# A Nanobody Against Pyridoxamine 5'-Phosphate Oxidase, Substitution by Substitution

The target is pyridoxamine 5'-phosphate oxidase from Actinomyces, and the binder is a nanobody.

Target sequence: MRAVPDSVAAYNSALPSVRDLVAPGTTVLFTTIDSEGPHTRPVLTQPDPAGRADHVGVLTTRTAHKIEQINGDARVTLAGPTPAPHTGWFSCTASAAVEDVPEAMGGPDVVRIDLTLTSGRVWTVYSSAPRDNEVHEIPIV

Starting binder sequence: QVQLVESGGALVQPGGSLRLSCAASGFPVRLAIMRWYRQAPGKEREWVAGMDPAEGVTSYEDSVKGRFTISRDDARNTVYLQMNSLKPEDTAVYYCNVLGLGEYWGQGTQVTVSS

In silico complex, binder last:
Amino acid sequence: MRAVPDSVAAYNSALPSVRDLVAPGTTVLFTTIDSEGPHTRPVLTQPDPAGRADHVGVLTTRTAHKIEQINGDARVTLAGPTPAPHTGWFSCTASAAVEDVPEAMGGPDVVRIDLTLTSGRVWTVYSSAPRDNEVHEIPIV
Amino acid sequence: QVQLVESGGALVQPGGSLRLSCAASGFPVRLAIMRWYRQAPGKEREWVAGMDPAEGVTSYEDSVKGRFTISRDDARNTVYLQMNSLKPEDTAVYYCNVLGLGEYWGQGTQVTVSS
């Protein structure tokens, strides 16, 4: 079975960090929680103004439902497909905090969600291997 | 190569209605904050309405609340501003704006409310 050894080596040697998977400009699925349960929607990740490697942002309006949800419960998740060369999915946990933005950045209606990344994992799929559902904990940075 | 092209500006009578369109390319409108601004002659550009990414929750400047409606058609990648009960003070160039990884503006479309 030629592909299994080659697939495992490529798979293991190139696994990304959480930071890589959610780097600014990435579209991810973002899940917040309230008394009705989890709520998921796509968001576009934003840079951290202070350059902290374990932080990423989301810009949204102050009236968005996700803001009320975060104010009630700061636990959130990010998820999405892994980029090439891996075929798979990732999920990570983060703690969310709502921040005002400078007027020059957004106007009166915009806030930033600051996400502190706390854990992550990758499910990878090989096209030819029975280990298509392997799970890996990955570093934050 | 983000592009925003506004259309629909016209001369209308007070009390009239008008719908502005903003055709977007280079990004999906559902992933960015989409906004309308306006600039009257001799005045600074002011925020009019906004829509959050994905959830589509809307917000409005007080003077237009109840008269203007921002909406979004994700399949056509287009944002609209429906303007009802127009007043002479609504006369301005209206600009579509997107805030995503950066901020981008359209060229503007002129709305004139005059008897």

Every structure and every outcome below was computed, and none has been tested in the laboratory.

## CDR3 and CDR1 at the L44 Strand

The first mutant carried L101F, in CDR3 of the binder (residues are numbered sequentially along each chain). Given this substitution, the binder would likely bind the target about as well as before, so the starting design stayed the best design so far. L101 had rested against the target's G25; F101 lay against the target's L44 instead. One hydrophobic side chain had replaced another, which may be why little changed.

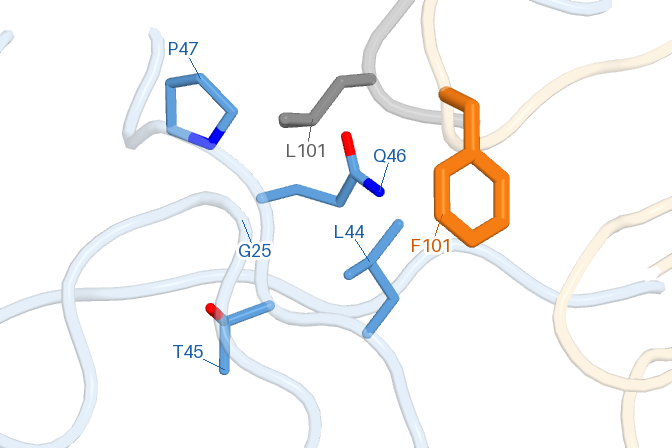
Close-up of L101F in the binder, with the old side chain in gray, the new one in orange and target residues including G25, L44 and Q46 in blue. Dashes in these pictures mark polar contacts in a single prediction; the text goes by what most predictions agree on, which may be fewer bonds.

The next mutant carried L31F, in CDR1. According to the prediction, it bound the target far worse than the best design so far, and it was set aside. L31 had sat against T27 and P42, both on strands of the target. For F31 the model offered no placement it could trust, so there are no new contacts to compare. The larger aromatic ring may simply have been too big for the spot.

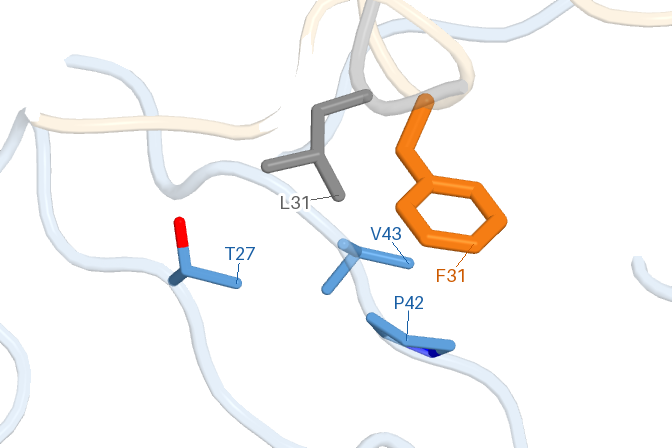
Close-up of L31F in the binder, with the target's T27, P42 and V43.

## CDR2 Beside K66

The third mutant carried P53D, in CDR2. Against the best design so far, it was predicted to win on affinity, and it became the new best. P53 had only touched the target's T60. D53 formed a salt bridge with K66, a lysine on a target helix, and the neighboring D52 gained hydrogen bonds to T60, to T61 and to the backbone of T61. The binder's L31 let go of T27. An acidic side chain suits a lysine, and that new charge pairing probably helped.

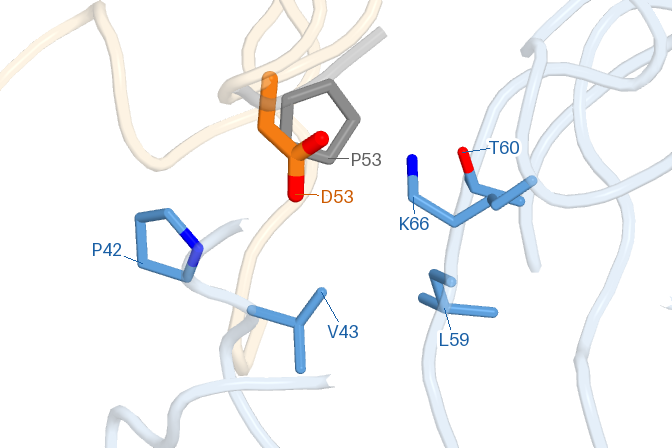
Close-up of P53D in the binder, with target residues including T60 and K66.

Three substitutions came together in the next mutant: D52L and E55Q in CDR2, and L101H in CDR3. Relative to the best design so far, they made the binder a far poorer predicted binder of the target, and none was kept. D52 had bonded to T60 and T61 and paired with K66, while E55 had formed salt bridges with R41 and K66 and hydrogen bonds to the backbone of H65 and K66. L101 had touched G25. None of the three new side chains could be placed with confidence. Two acidic groups facing basic target residues were gone, a likely handicap, but the trial cannot divide the blame.

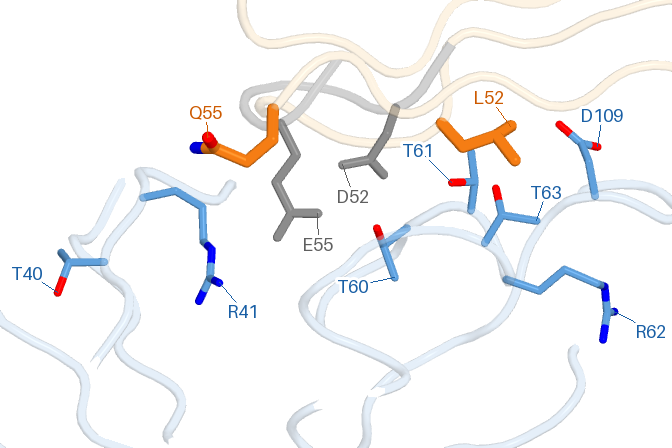
Close-up of D52L and E55Q, with the mutant laid onto the earlier design's pose, near target residues including R41, T60 and T61.

## The Tip of CDR3 and the Start of CDR2

The next mutant carried G100R, in CDR3. Put simply, the substitution was predicted to make this binder stick to the target more tightly, and it was carried forward. G100 had offered only its backbone, hydrogen-bonded to the target's Q46. That bond was no longer seen, but the side chain of R100 lay along L44, and the adjacent L101 reached L44 too. The binder's L99 lost its contact with L59. A plausible reason for the gain is that arginine has a long side chain to lay on the target, where glycine has none.

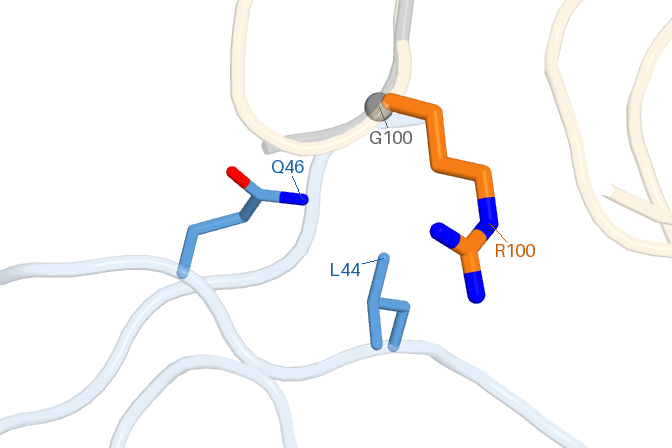
Close-up of G100R in the binder, with the target's L44 and Q46.

Another triple mutant followed, with G50N and M51H in CDR2 and R100W in CDR3. Given these three, the binder would likely bind the target worse, and the best design so far was unchanged. G50 had grazed D109 and M51 had grazed T61. N50 now met T61, H51 found no lasting partner, and W100 kept the contact with L44. Elsewhere, the binder's R35 lost its salt bridge with D109, W47 lost its hydrogen bond to the same residue, and D52 moved off A64. L31 regained T27, and S59 gained a hydrogen bond to D109. The weakened hold on D109 may explain the result, though no single substitution can be held responsible.

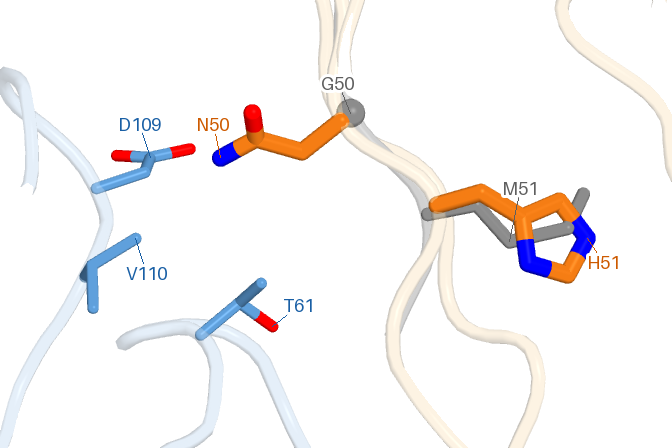
Close-up of G50N and M51H in the binder, with the target's T61, D109 and V110.

Position 50 was then changed alone, by G50S. According to the prediction, this mutant bound the target about as well as the best design so far, which therefore stayed in place. S50 made a hydrogen bond to D109 and lay against it, where G50 had only grazed it. The binder's L99 also regained L59, while D52 lost A64. These contacts look like a modest improvement, and they do not explain why the predicted affinity stood still.

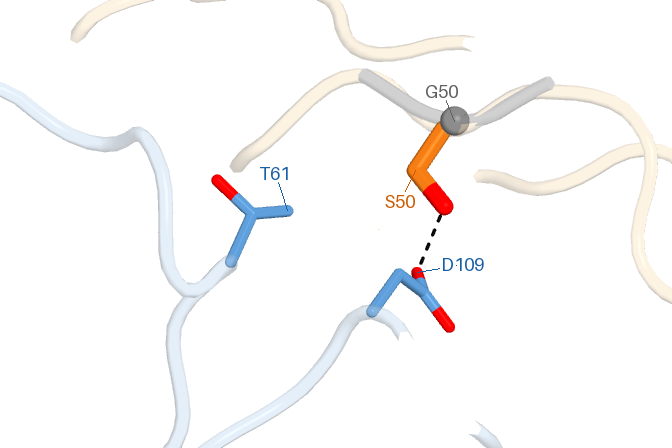
Close-up of G50S in the binder, with the target's T61 and D109.

## CDR1 and CDR3 on the Hydrophobic Strands

The next mutant carried A32Y, in CDR1. Against the best design so far, it was predicted to lose on affinity, and it was not kept. A32 had no steady contact with the target, whereas Y32 lay against L44. The backbone of R100 regained its hydrogen bond to Q46, L101 moved from L44 to Q46, and L99 touched L59. Most of these changes are gains, so the contacts alone do not account for the loss.

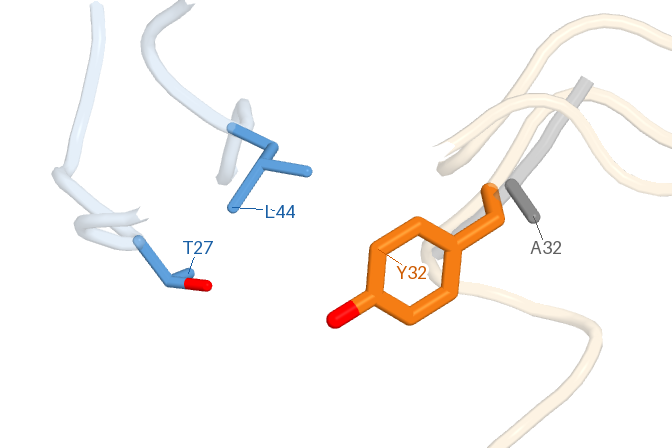
Close-up of A32Y in the binder, with the target's T27 and L44.

One position along, the next mutant carried I33S. Relative to the best design so far, it was predicted to be a far poorer binder of the target, and I33 stayed. That isoleucine had nestled against L59, T60 and V110, on neighboring strands of the target. S33 could not be placed reliably. Serine is small and polar, so it probably could not replace the hydrophobic contact.

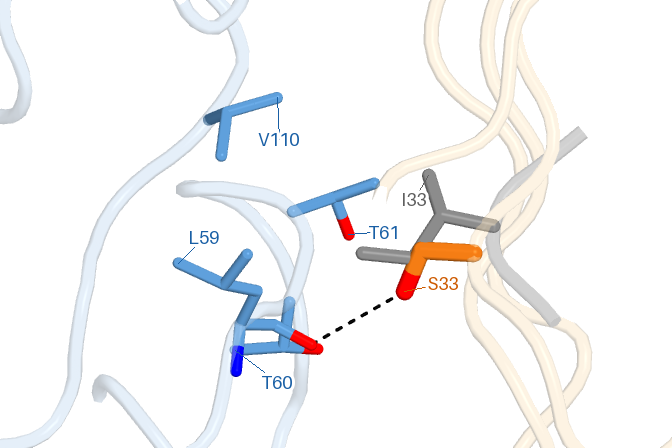
Close-up of I33S in the binder, with target residues including L59, T60 and V110.

The same position was next given a large aromatic residue, I33W. Put simply, this was predicted to make the binder stick to the target far less tightly, and I33 again remained. W33 held all three of the old contacts and added T61 and D109. Nearby, E55 touched R41 and L99 touched L59, while D52 lost A64 and V57 lost T63. More contact did not mean better predicted binding here; the sheer size of tryptophan may have carried a cost that the contacts do not show.

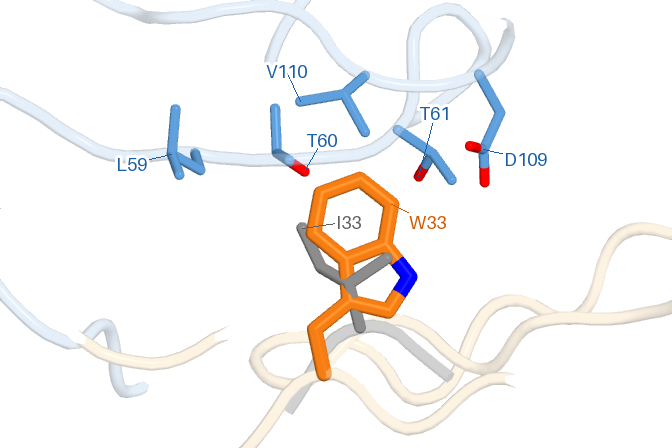
Close-up of I33W in the binder, with target residues including L59, T61, D109 and V110.

In CDR3, the next mutant carried L99F. Given this substitution, the binder would likely bind the target far worse, and L99 was retained. L99 had been in contact with G106 and V110. F99 kept G106, gave up V110, and reached L59 and M105. Both residues are hydrophobic, so the greater bulk of phenylalanine is the likelier problem.

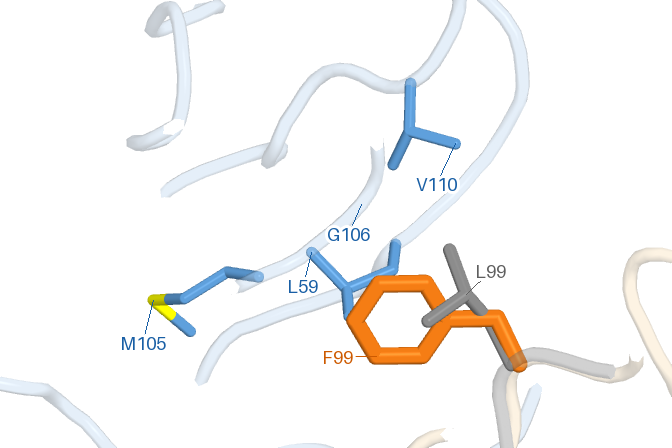
Close-up of L99F in the binder, with the target's L59, M105, G106 and V110.

Another set of three came next: I33Y in CDR1, with D52Q and D53R in CDR2. According to the prediction, this mutant bound the target far worse than the best design so far, and all three were dropped. I33 had covered L59, T60 and V110, D52 had bonded to T60 and T61 and paired with K66, and D53 had also paired with K66. No replacement was placed with confidence. Exchanging two acids near K66 for a neutral and a basic residue probably hurt, but I33Y changed at the same time.

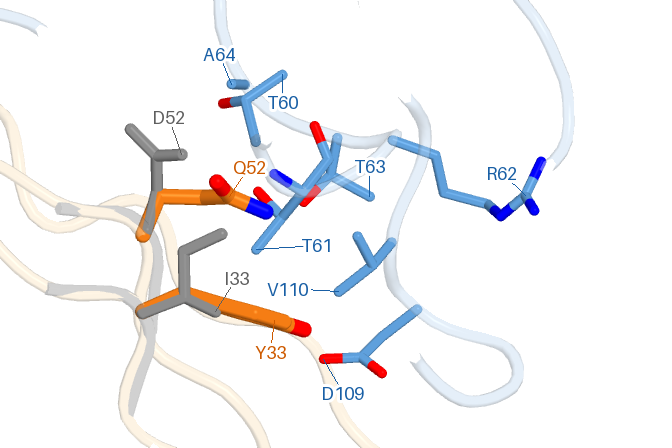
Close-up of I33Y and D52Q, with the mutant laid onto the earlier design's pose, near target residues including T60, T61 and V110.

The next mutant brought back A32Y, together with L99I and E103I in CDR3. Against the best design so far, the trio was predicted to win on affinity, and it became the new best. Y32 again met L44, and the backbone of R100 again bonded to Q46, with L101 shifting from L44 to Q46. I99 kept V110 but not G106; I103 took up G106, where E103 had only brushed A104. D52 lost A64. Since A32Y alone had been predicted to weaken binding, the gain must have depended on L99I, E103I or both. Swapping a charged residue for a hydrophobic one beside G106 may have contributed, though neither CDR3 substitution was tested alone.

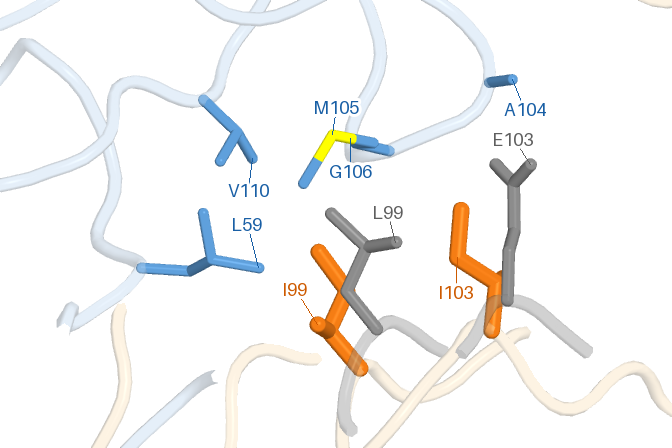
Close-up of L99I and E103I in the binder, with target residues including A104, G106 and V110.

## R35, A54 and D52 Around the Charged Residues

The next mutant carried R35K, in CDR1. Relative to the best design so far, it was predicted to be a poorer binder of the target, and R35 stayed. K35 kept both the salt bridge with D109 and the hydrogen bond to the backbone of G106, and it also lay against D109. Yet I99 lost V110 and I103 lost G106. The loss of those hydrophobic contacts may explain the decline better than anything at position 35 itself.

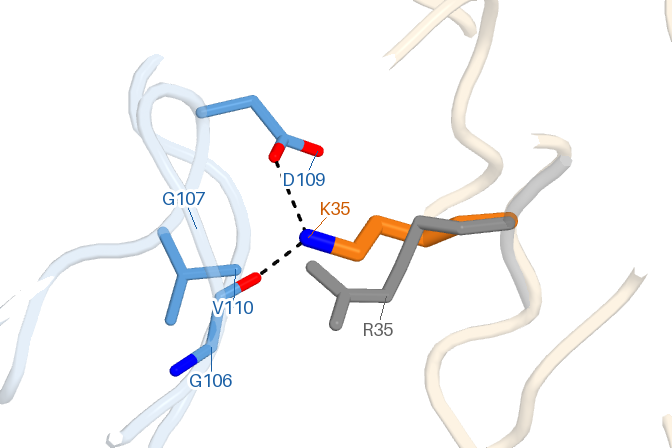
Close-up of R35K in the binder, with target residues including G106 and D109.

In CDR2, the next mutant carried A54L. Put simply, it was predicted to make this binder stick to the target far less tightly, and A54 was kept. A54 had fitted against both R41 and P42; L54 touched only P42. L31 lost P42, D52 lost its hydrogen bond to the backbone of T61, and E55 lost the one to the backbone of K66, while I33 gained V110. The larger side chain may have pushed its neighbors out of place.

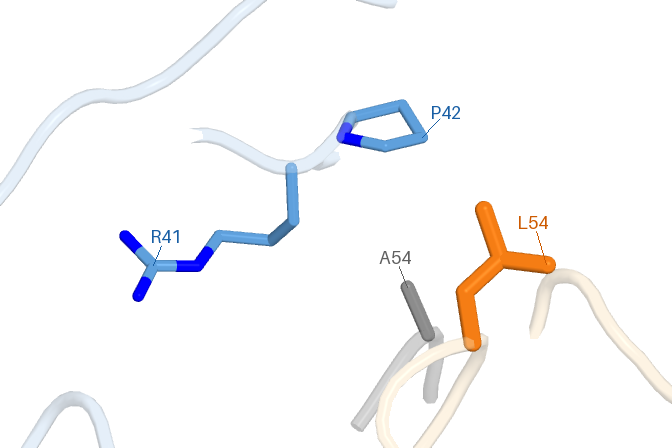
Close-up of A54L in the binder, with the target's R41 and P42.

The same position then received A54I. Given this substitution, the binder would likely bind the target worse, and A54 remained. I54 kept R41 but lost P42. L31 came away from P42 as well, E55 no longer lay against K66, and I103 lost G106. Added bulk is again the simplest explanation.

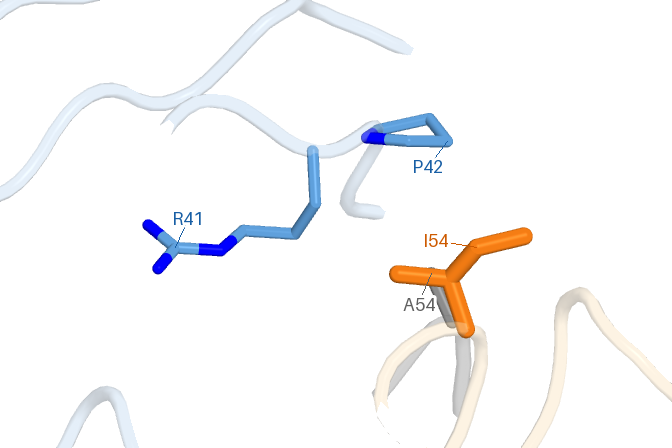
Close-up of A54I in the binder, with the target's R41 and P42.

The next mutant carried D52E, also in CDR2. According to the prediction, it bound the target worse than the best design so far, and D52 was kept. E52 still paired with K66 and touched T61, and it gained A64, but the hydrogen bonds to T60 and T61 disappeared. E55 lost its salt bridge with K66, and A54 lost P42. The charge was the same, so the extra length of glutamate probably upset the arrangement.

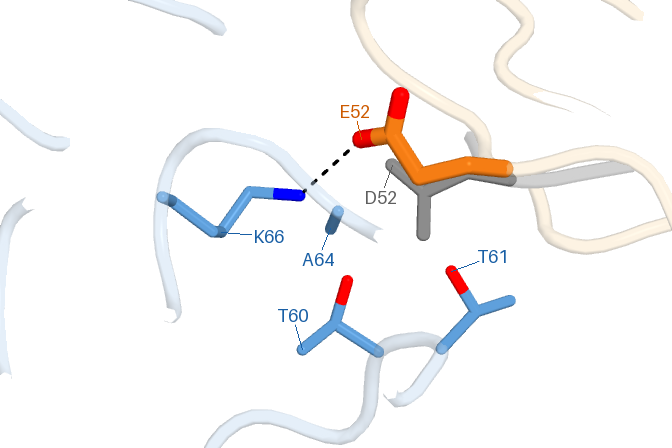
Close-up of D52E in the binder, with the target's T60, T61, A64 and K66.

That was the last trial. The overall best was the design carrying P53D, G100R, A32Y, L99I and E103I, predicted to bind far better than the starting nanobody.

Final binder sequence: QVQLVESGGALVQPGGSLRLSCAASGFPVRLYIMRWYRQAPGKEREWVAGMDDAEGVTSYEDSVKGRFTISRDDARNTVYLQMNSLKPEDTAVYYCNVIRLGIYWGQGTQVTVSS

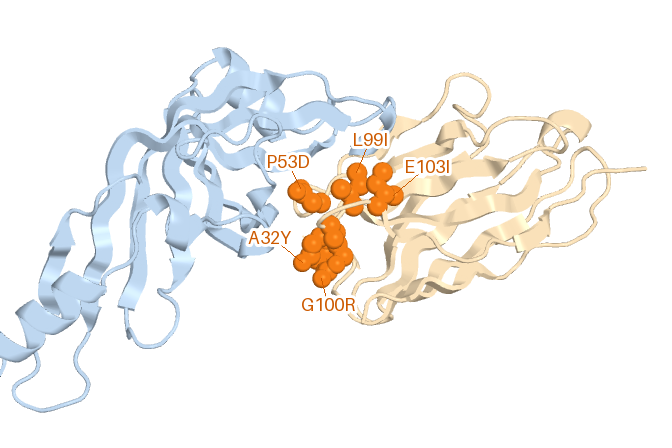
The whole final complex, with the target in pale blue, the binder in pale orange and the side chains that differ from the start shown as orange spheres.

## What This Target Wants From a Binder

The predictions favor acidic side chains in CDR2, facing the target's K66 and R41. Aspartate at 53 helped on its own. At 52 aspartate was preferred to glutamate, so length mattered as well as charge. E55 makes many of the modelled contacts, but it was only ever changed alongside other residues, so its own worth is unproven.

They also favor compact hydrophobic residues against the target's strands. Isoleucine at 33 outdid both serine and tryptophan, so the position seems to need a side chain that is greasy but not too large. Leucine at 31 was strongly preferred to phenylalanine. At 99 phenylalanine did badly, while isoleucine appeared in a successful trio without being tested alone. Position 54 favored small alanine over leucine or isoleucine. Position 101 was more forgiving, accepting leucine or phenylalanine about equally.

At the D109 end, arginine at 35 was preferred to lysine, even though lysine kept the same polar bonds. At 100, arginine improved on glycine; tryptophan there was tried only within a losing trio. Tyrosine at 32 was predicted to hurt alone and appeared in a better design only with L99I and E103I, so it is best judged as part of that set.

What the predictions advise against is extra bulk at 31, 33, 54 and 99, and a polar residue at 33. Removing the acids near K66 also looks risky, though that was tried only in combinations. Finally, a longer list of contacts was no guarantee: I33W and A32Y both gained contacts and were still predicted to bind less well.